Target, sequestosome-1-like from Mytilus (possibly one domain of it): MSLTVKAFLVKKGEEKREIRRFSVPADVSTSFSHLQEKILETYPSLKQGNFNLFWTDPDGDQIAFSTDKELTEALGFVENGVFKIKIKETKREDCEQEK
Starting design, a nanobody, numbered sequentially along the chain: QVQLVESGGGLVQAGDSLRLSCAASGRSLDSFIIAWFRQAPGKEREFVAAINVLLDRTYYADSVRGRFTISKDNAKNTVNLRMNSLKSEDTAIYYCAAIAPFALRRAIKSGTDAYWGQGTQVTVSS

Backbone model:
Amino acid sequence: MSLTVKAFLVKKGEEKREIRRFSVPADVSTSFSHLQEKILETYPSLKQGNFNLFWTDPDGDQIAFSTDKELTEALGFVENGVFKIKIKETKREDCEQEK
Amino acid sequence: QVQLVESGGGLVQAGDSLRLSCAASGRSLDSFIIAWFRQAPGKEREFVAAINVLLDRTYYADSVRGRFTISKDNAKNTVNLRMNSLKSEDTAIYYCAAIAPFALRRAIKSGTDAYWGQGTQVTVSS
């Protein structure tokens, strides 16, 4: 038994989203670190630590999550076996601050 | 690959108490909601109670709220259902289920997307 994840990657400065699906086994579905690993495998352009994850609650709000408990909370709202998440790439270091 | 074994069923009198236990063999249950369902003859399987250990939350059907208590025994790694003030309408086969959090709504509605035990009979005579 597995969870289907539908991920929407929005890169900075781009209007179009890169949408991909992948599966997560049920016995690791509450592991945030496992989800991060699957995202990095699915989107090779992403680097660990350079993106944030969000889900949309019933009120229409985008809710950030970054822990097992927050992920587990989000999964309780899944109704059709598809967990939809938004991936927002974070800003890399400023050129003025970097070598 | 979750194998569940229920125990504690039997024949009791109305007003009695009974404790059911659900034990897992195989993989860890930490990622699952552990739930009890029941099915009386000629009726559809219905939700009774569930526990989400990770979120420290319990859930009860209205028909058992206040009479039944679900809990986890960490020492024995079992999930227990204490049934107090039993009534003849509680007579059923009781099933333990392991449900991924993302599948809870479908498991309650249709019994799909869950790992099921074989069931234990509870009979309440009056």
Every structure, contact and binding outcome described here is computed, and nothing has been measured in a laboratory.

## Trial 1

Problem: The first candidate carries one substitution in CDR3, Ala100→Pro. In the starting design, Ala100 only brushes the target's Ala26 and Ser29, both in loops. What does a proline do there?

Solution: This candidate is predicted to bind better, and it becomes the working design. Pro100 now rests against the target's Met1 and Ala26, although the binder's Asp113 loses its contact with Met1. Proline's larger nonpolar surface probably suits these two nonpolar neighbors.

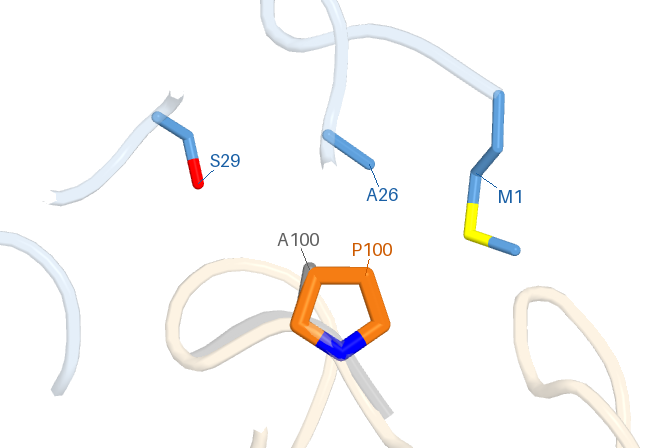
Close-up of Ala100→Pro, with the old side chain gray, the new one orange and the target's Met1, Ala26 and Ser29 blue. Throughout, dashed lines are the polar contacts of just the one model drawn; a bond that most other predictions lack is treated as absent in the text.

## Trial 2

Problem: Two CDR1 substitutions arrive together, Ser31→Ile and Ile33→Val. Ser31 hydrogen-bonds to the backbone of the target's Asp27, while Ile33 has no steady contact. Can a greasy side chain replace that hydrogen bond?

Solution: The candidate is predicted to bind about as well as the working design, which stays in place. Ile31 packs against Asp27, but the binder's Phe32 loses its own contact there, and Val33 still touches nothing steadily. The exchange of contacts looks roughly even.

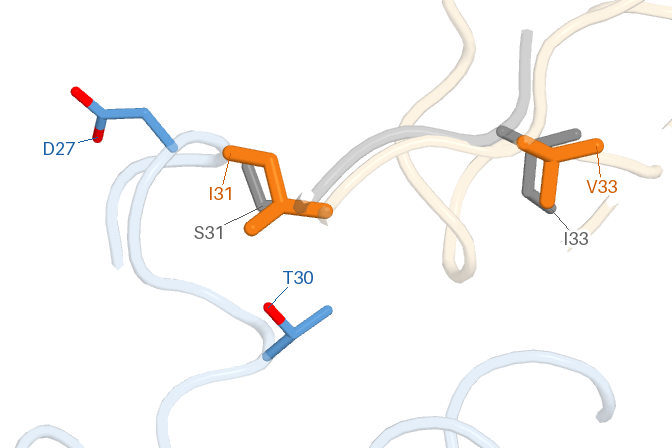
Close-up of Ser31→Ile and Ile33→Val, with the target's Asp27 and Thr30.

## Trial 3

Problem: Two CDR3 residues become lysine: Arg105→Lys and Tyr115→Lys. Arg105 lies against the target's Glu79, and Tyr115 against its Met1. Does the added positive charge help?

Solution: Predicted to bind worse, this candidate is dropped. Lys105 forms a salt bridge with Glu79, and Asp113 gains contact with Met1, yet Lys115 has no steady contact. Swapping an aromatic ring for a charge beside nonpolar Met1 may be the cost, though the pair was not separated.

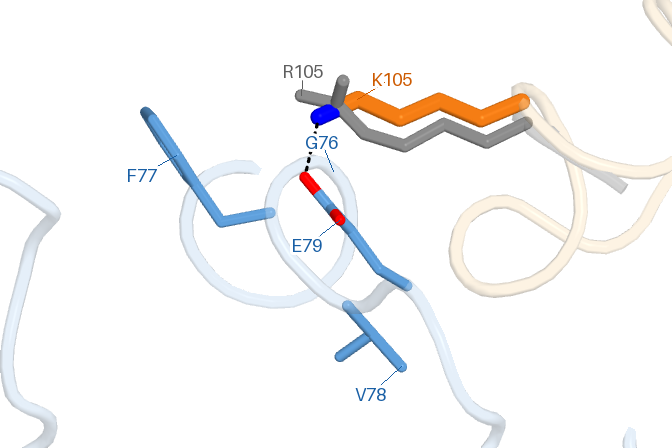
Close-up of Arg105→Lys, with the target's Gly76, Phe77, Val78 and Glu79.

## Trial 4

Problem: Ser31→Gly in CDR1 is paired with Pro100→Phe in CDR3. Ser31 hydrogen-bonds to the backbone of the target's Asp27, and Pro100 covers Met1 and Ala26. Is a large ring worth a lost side chain?

Solution: No clear change is predicted, so the working design keeps Ser31 and Pro100. Phe100 holds Met1 and Ala26 and adds Asp27, while Gly31 just grazes Thr30. The binder's Phe102 and Asp113 gain Met1, but Phe32 loses Asp27 and Tyr115 loses Met1. Gains and losses may offset each other.

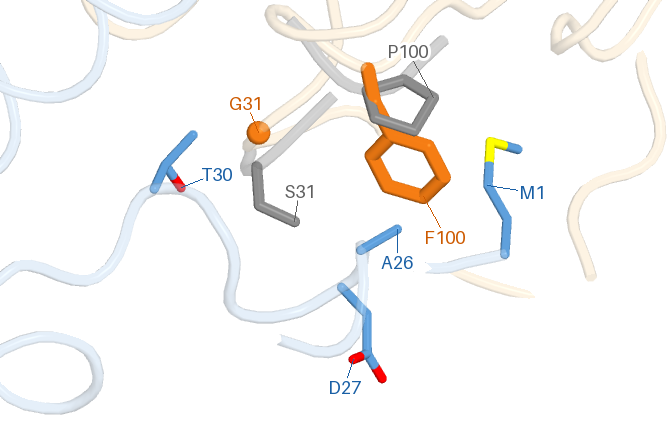
Close-up of Pro100→Phe and Ser31→Gly, with the target's Met1, Ala26, Asp27 and Thr30.

## Trial 5

Problem: Two nonpolar residues turn polar or charged: Phe32→Asn in CDR1 and Leu54→Asp in CDR2. Phe32 packs on the target's Asp27, and Leu54 on the helical residues Asp68, Lys69 and Thr72. Will the site accept this?

Solution: The candidate is predicted to bind far worse, and the working design is unchanged. The modelled complex is too uncertain to read new contacts from. One plausible factor is that Asp54 would bring negative charge near the target's Asp68, but the two effects cannot be told apart.

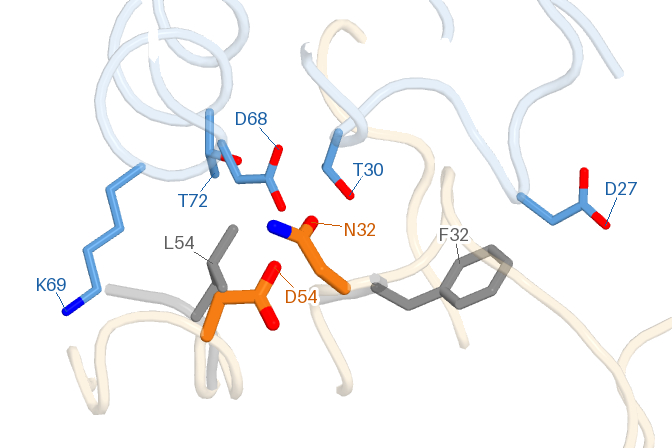
Close-up of Leu54→Asp and Phe32→Asn, the variant laid onto the earlier design's pose, with the target's Asp27, Thr30, Asp68, Lys69 and Thr72.

## Trial 6

Problem: Asn52→Leu in CDR2 is joined by Asp113→Tyr in CDR3. Asn52 scarcely reaches the target's Thr72, and Asp113 scarcely reaches Met1. Can these marginal positions do more?

Solution: With both substitutions the candidate is predicted to bind better, and both are carried forward. Leu52 now packs on Thr72, whereas Tyr113 makes no steady contact. Phe102 gains Met1 as Tyr115 loses it. Leucine's larger nonpolar surface may contribute, but neither substitution can claim the gain alone.

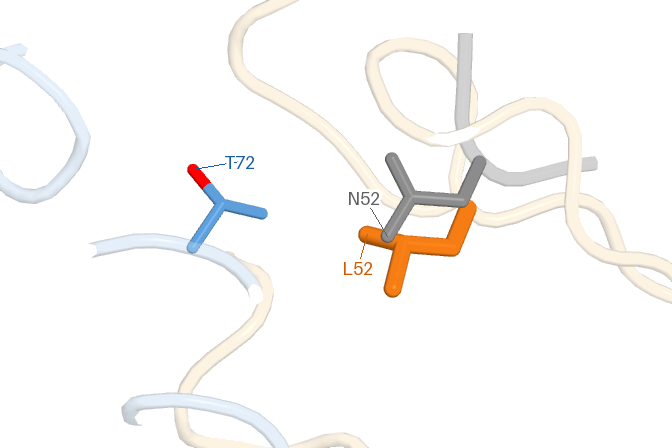
Close-up of Asn52→Leu, with the target's Thr72.

## Trial 7

Problem: Leucine goes in at two places, Ser31→Leu and Phe102→Leu. Ser31 now only skims the target's Asp27 and Thr30. Phe102 touches Met1, Ser2, Leu3, Ala26, Ser29, Leu75 and Val78. Can leucine stand in for that ring?

Solution: Far worse binding is predicted, and neither leucine is kept. No reliable arrangement emerges from the model, so the new contacts are unknown. Leucine is nonpolar but smaller than phenylalanine and not aromatic, which may leave Phe102's broad contact area poorly filled; Leu31 could also play a part.

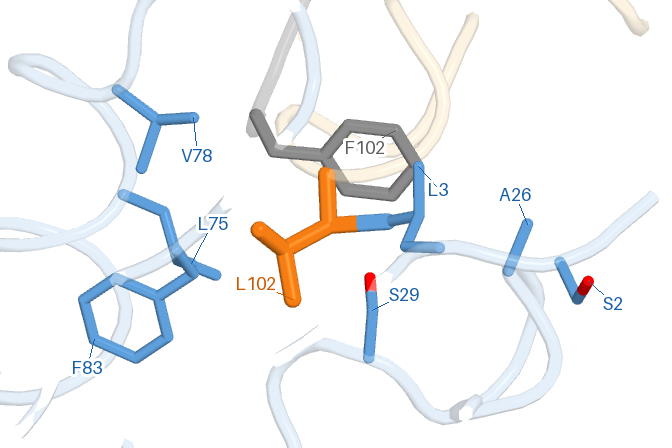
Close-up of Phe102→Leu, with the target's Ser2, Leu3, Ala26, Ser29, Leu75, Val78 and Phe83.

## Trial 8

Problem: Next to Phe102, a single methyl group is removed by Ala103→Gly. Ala103 has only a fleeting contact with the target's Met1. Does so small a trim matter?

Solution: It is predicted to matter greatly: the candidate binds far worse in the computation and is rejected. Gly103 and the binder's Leu104 gain backbone-to-backbone hydrogen bonds with the target's Leu75 and Gly76, while Phe102 loses Ser2. These contacts do not explain so large a drop; glycine's extra flexibility is one possible cause.

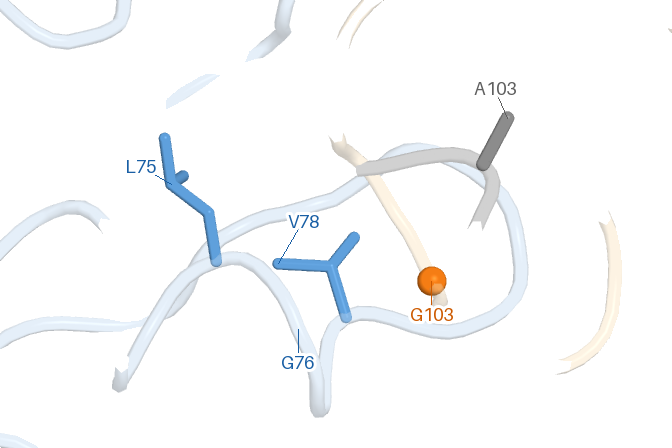
Close-up of Ala103→Gly, the old binder laid onto the new pose, with the target's Leu75, Gly76 and Val78.

## Trial 9

Problem: Pro101→Gly is tried alone. In CDR3, Pro101 sits against the target's Thr30, in a loop, and Thr72, in a helix. What happens when its side chain disappears?

Solution: The working design survives, because this candidate is predicted to bind far worse. Its placement is too unsure to list contacts. Glycine lacks both proline's nonpolar surface and its restricted backbone, and either loss could be responsible.

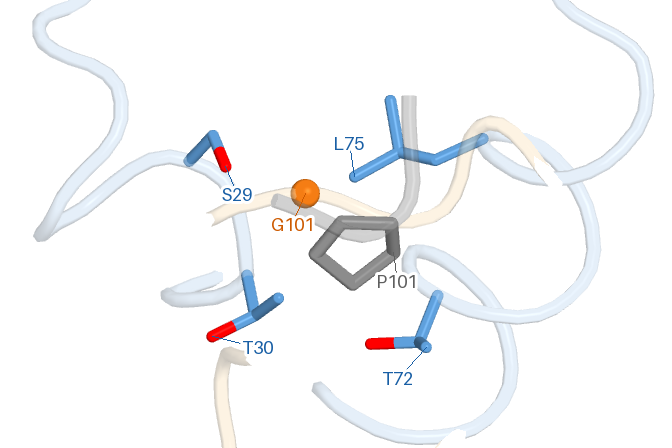
Close-up of Pro101→Gly, the variant laid onto the earlier design's pose, with the target's Ser29, Thr30, Thr72 and Leu75.

## Trial 10

Problem: Ser31→Ile returns, this time with Ser110→Pro in CDR3. Ser31 lightly touches the target's Asp27 and Thr30, and Ser110 has no steady contact. Does the new setting change the result?

Solution: Now the candidate is predicted to bind better, and Ile31 and Pro110 both enter the working design. Ile31 packs on Asp27; Pro110 still makes no steady contact. The extra nonpolar surface at position 31 may help, but the pair leaves the credit unassigned.

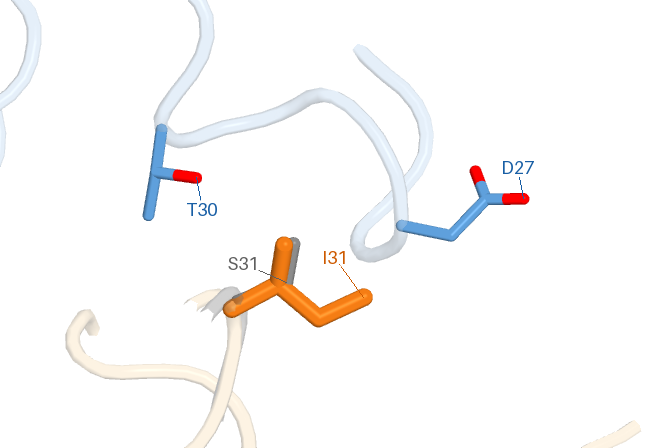
Close-up of Ser31→Ile, with the target's Asp27 and Thr30.

## Trial 11

Problem: Phe102→Gly is made by itself. Phe102 reaches the target's Met1, Ser2, Leu3, Ala26, Ser29, Leu75 and Val78. How much rests on this one side chain?

Solution: A great deal, by prediction: the candidate binds far worse and is discarded. Gly102 keeps only slight contact with Leu75 and Val78. The likely reason is the loss of the large nonpolar ring.

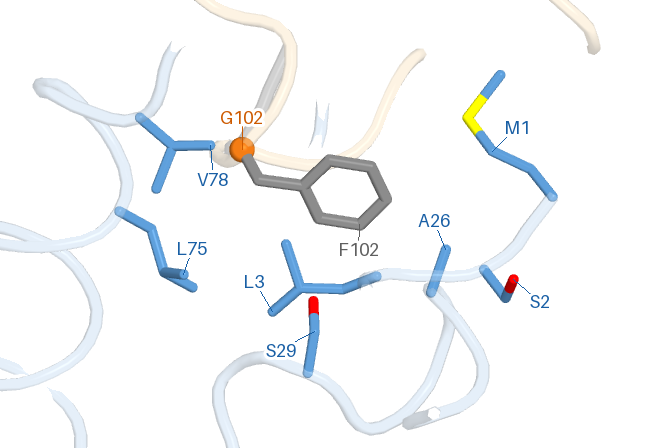
Close-up of Phe102→Gly, with the target's Met1, Ser2, Leu3, Ala26, Ser29, Leu75 and Val78.

## Trial 12

Problem: Leu54→Arg in CDR2 accompanies Phe102→Ile in CDR3. Leu54 packs on the target's Asp68, Lys69 and Thr72, and Phe102 spans the same seven residues as before. Could new polar contacts make up for a smaller residue 102?

Solution: They are not predicted to: binding is far worse, and the working design stands. Arg54 keeps Leu54's contacts and adds hydrogen bonds to Thr30, including its backbone, and to Thr72. Ile102 retains only Met1, Leu3 and Leu75. That shrunken contact is the likelier cause, though Arg54 is not cleared.

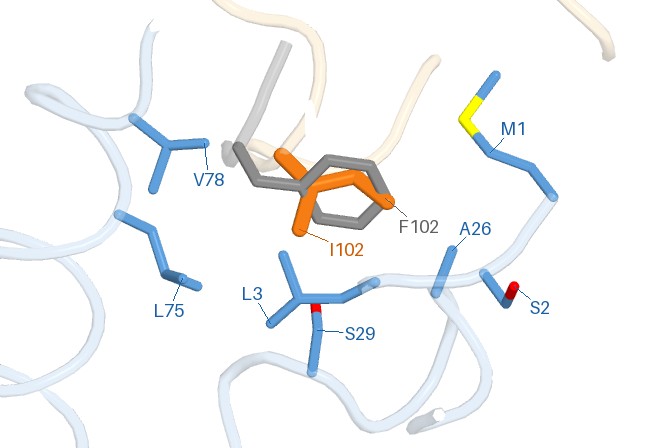
Close-up of Phe102→Ile, with the target's Met1, Ser2, Leu3, Ala26, Ser29, Leu75 and Val78.

## Trial 13

Problem: Arg57→Lys swaps one positive residue for another in CDR2. Arg57 forms a salt bridge with the target's Glu73, on a helix. Is arginine itself needed?

Solution: Apparently not, since the candidate is predicted to bind about equally well, though the working design retains Arg57. Lys57 preserves the salt bridge with Glu73, so positive charge seems to be the feature that counts.

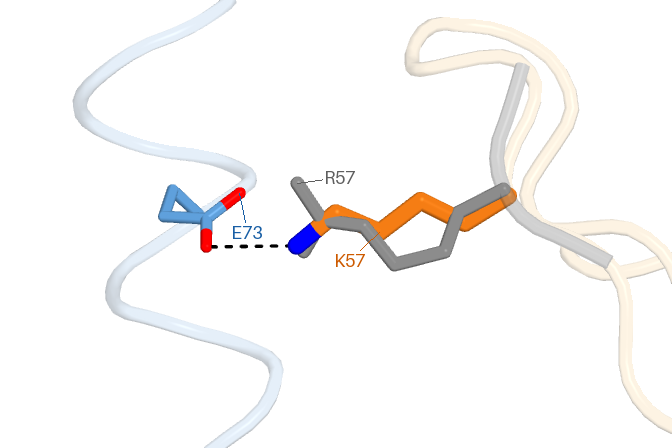
Close-up of Arg57→Lys, with the target's Glu73.

## Trial 14

Problem: Pro101→Tyr tests a large aromatic residue where Pro101 meets the target's Thr30 and Thr72. Is there use for more bulk?

Solution: The prediction is far worse binding, and Pro101 remains. The model gives no dependable position for Tyr101. Tyrosine is much bulkier than proline and lacks its backbone restriction, so it may fit this spot poorly.

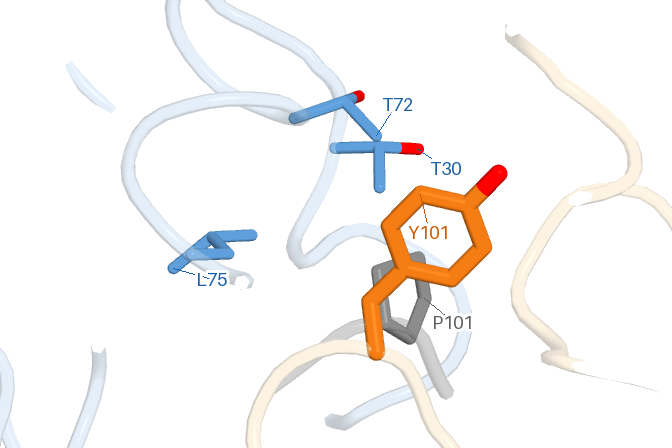
Close-up of Pro101→Tyr, with the target's Thr30, Thr72 and Leu75.

## Trial 15

Problem: Arg57→Leu and Arg105→Gly remove two positive charges. Arg57 pairs with the target's Glu73, and Arg105 now has a salt bridge with Glu79. Can the interface manage without them?

Solution: This candidate is predicted to bind far worse and goes no further. Neither Leu57 nor Gly105 makes a steady contact. Losing both opposite-charge pairings is a reasonable explanation, but the share of each is unknown.

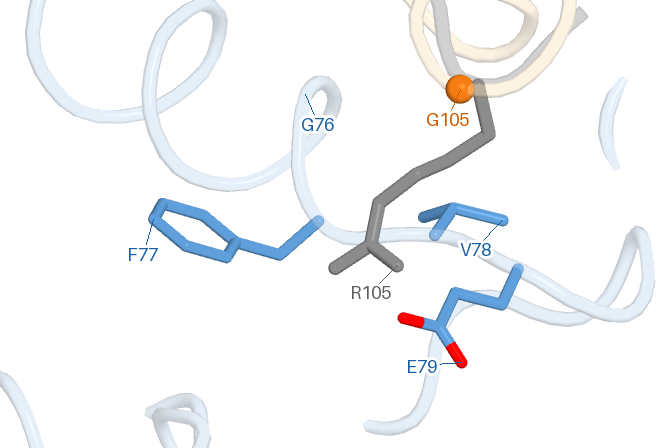
Close-up of Arg105→Gly, with the target's Gly76, Phe77, Val78 and Glu79.

## Trial 16

Problem: Leu54→Glu is combined with Pro101→Val. Leu54 packs on the target's Asp68, Lys69 and Thr72, and Pro101 on Thr30 and Thr72. Do a charge and a branched side chain serve as well?

Solution: Worse binding is predicted, so both are left behind. Glu54 keeps Lys69 and Thr72 but loses Asp68, and Leu52 loses Thr72. Val101 keeps both its contacts and adds Leu75. Glutamate's negative charge near Asp68 may be unfavorable, but the blame remains shared.

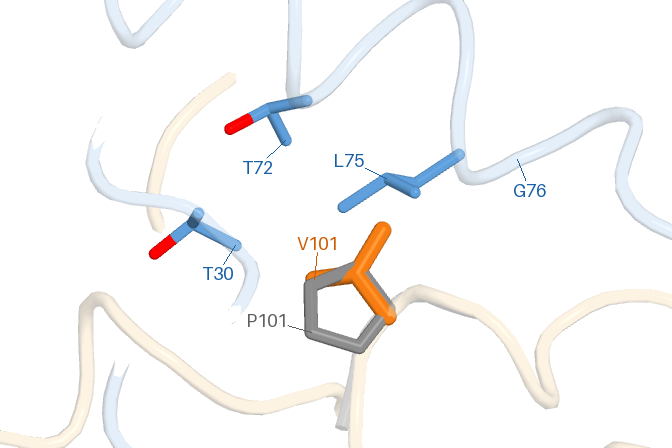
Close-up of Pro101→Val, with the target's Thr30, Thr72, Leu75 and Gly76.

## Trial 17

Problem: Leu55→Thr in CDR2 comes with Leu104→Phe in CDR3. Leu55 packs on the target's Lys69, Thr72 and Glu73, and Leu104 on Gly76. What do a smaller and a larger side chain do?

Solution: The pair is predicted to bind far worse and is not adopted. Thr55 keeps only Thr72, while Phe104 still packs on Gly76. Threonine's smaller, more polar side chain may cover the helix less well, although Phe104 could also contribute.

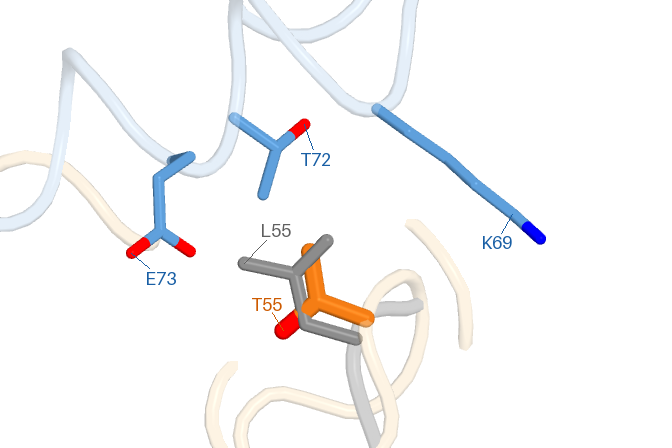
Close-up of Leu55→Thr, with the target's Lys69, Thr72 and Glu73.

## Trial 18

Problem: Pro101→Ile is a lone substitution that stays nonpolar. Pro101 contacts the target's Thr30 and Thr72. Is greasiness enough here?

Solution: Evidently not in the model, which predicts far worse binding; Pro101 stays. Ile101 holds Thr72 but loses Thr30. In CDR2, Leu52 loses Thr72, and Leu54 loses Asp68 and Lys69. Isoleucine lacks proline's restricted backbone, which may matter.

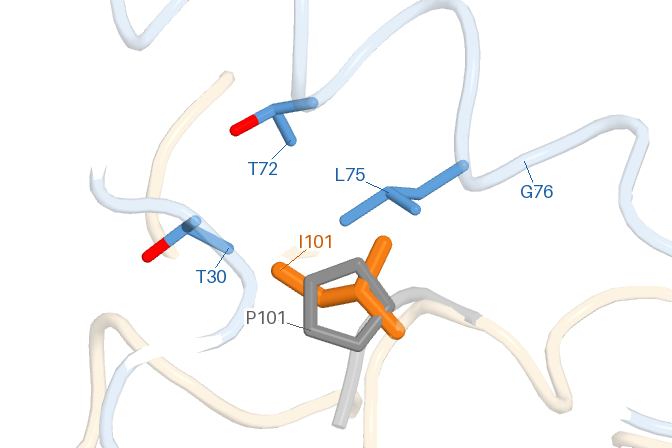
Close-up of Pro101→Ile, with the target's Thr30, Thr72, Leu75 and Gly76.

## Trial 19

Problem: Leu55→Lys in CDR2 is joined by Thr112→Ile in CDR3. Leu55 packs on the target's Lys69, Thr72 and Glu73, while Thr112 barely meets Met1. Can a charged residue 55 work?

Solution: The candidate is predicted to bind far worse, and the working design is kept. With no trustworthy pose, its contacts cannot be described. Lys55 may suffer from like charge near Lys69, but Thr112→Ile is not excluded as a cause.

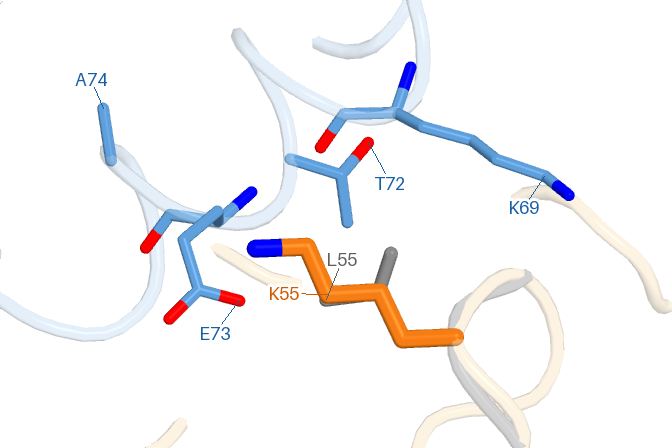
Close-up of Leu55→Lys, the variant laid onto the earlier design's pose, with the target's Lys69, Thr72, Glu73 and Ala74.

## The best design

The best design is the candidate from Trial 10, predicted to bind far better than the start. It carries Ala100→Pro, Asn52→Leu, Asp113→Tyr, Ser31→Ile and Ser110→Pro.

Best design: QVQLVESGGGLVQAGDSLRLSCAASGRSLDIFIIAWFRQAPGKEREFVAAILVLLDRTYYADSVRGRFTISKDNAKNTVNLRMNSLKSEDTAIYYCAAIPPFALRRAIKPGTYAYWGQGTQVTVSS

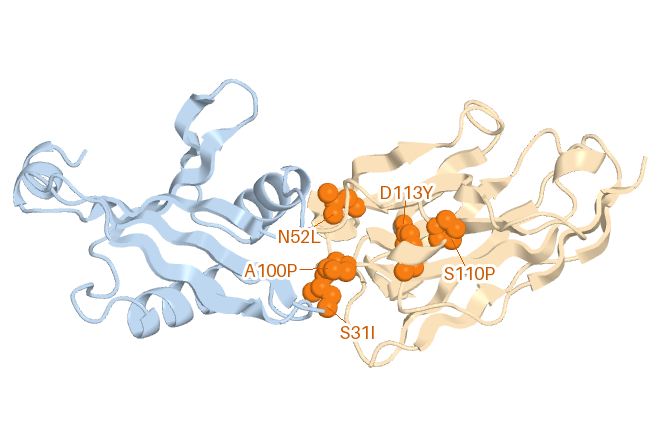
The whole final complex, with the target pale blue, the binder pale orange and the side chains that differ from the start as orange spheres.

## What this target wants from a binder

The predictions favor a large aromatic residue at binder position 102, set among the target's Met1, Leu3, Ala26, Leu75 and Val78. Glycine alone is far worse there, and the leucine and isoleucine candidates, each with a partner substitution, also fail badly.

They favor proline at 101: glycine, tyrosine and isoleucine are each far worse alone. Proline at 100 improves on alanine. Ala103 is best left alone, since glycine is costly.

Facing the helix around Lys69 and Thr72, leucines at 54 and 55 are favored over the polar or charged replacements tried, though those always came in pairs. Leu52 is promising, with the same doubt.

Positive charge suits position 57, opposite Glu73, where lysine matches arginine. It probably suits 105, opposite Glu79, but no substitution there was tested alone. Position 31 is more tolerant: isoleucine and glycine both appear in candidates that hold their own.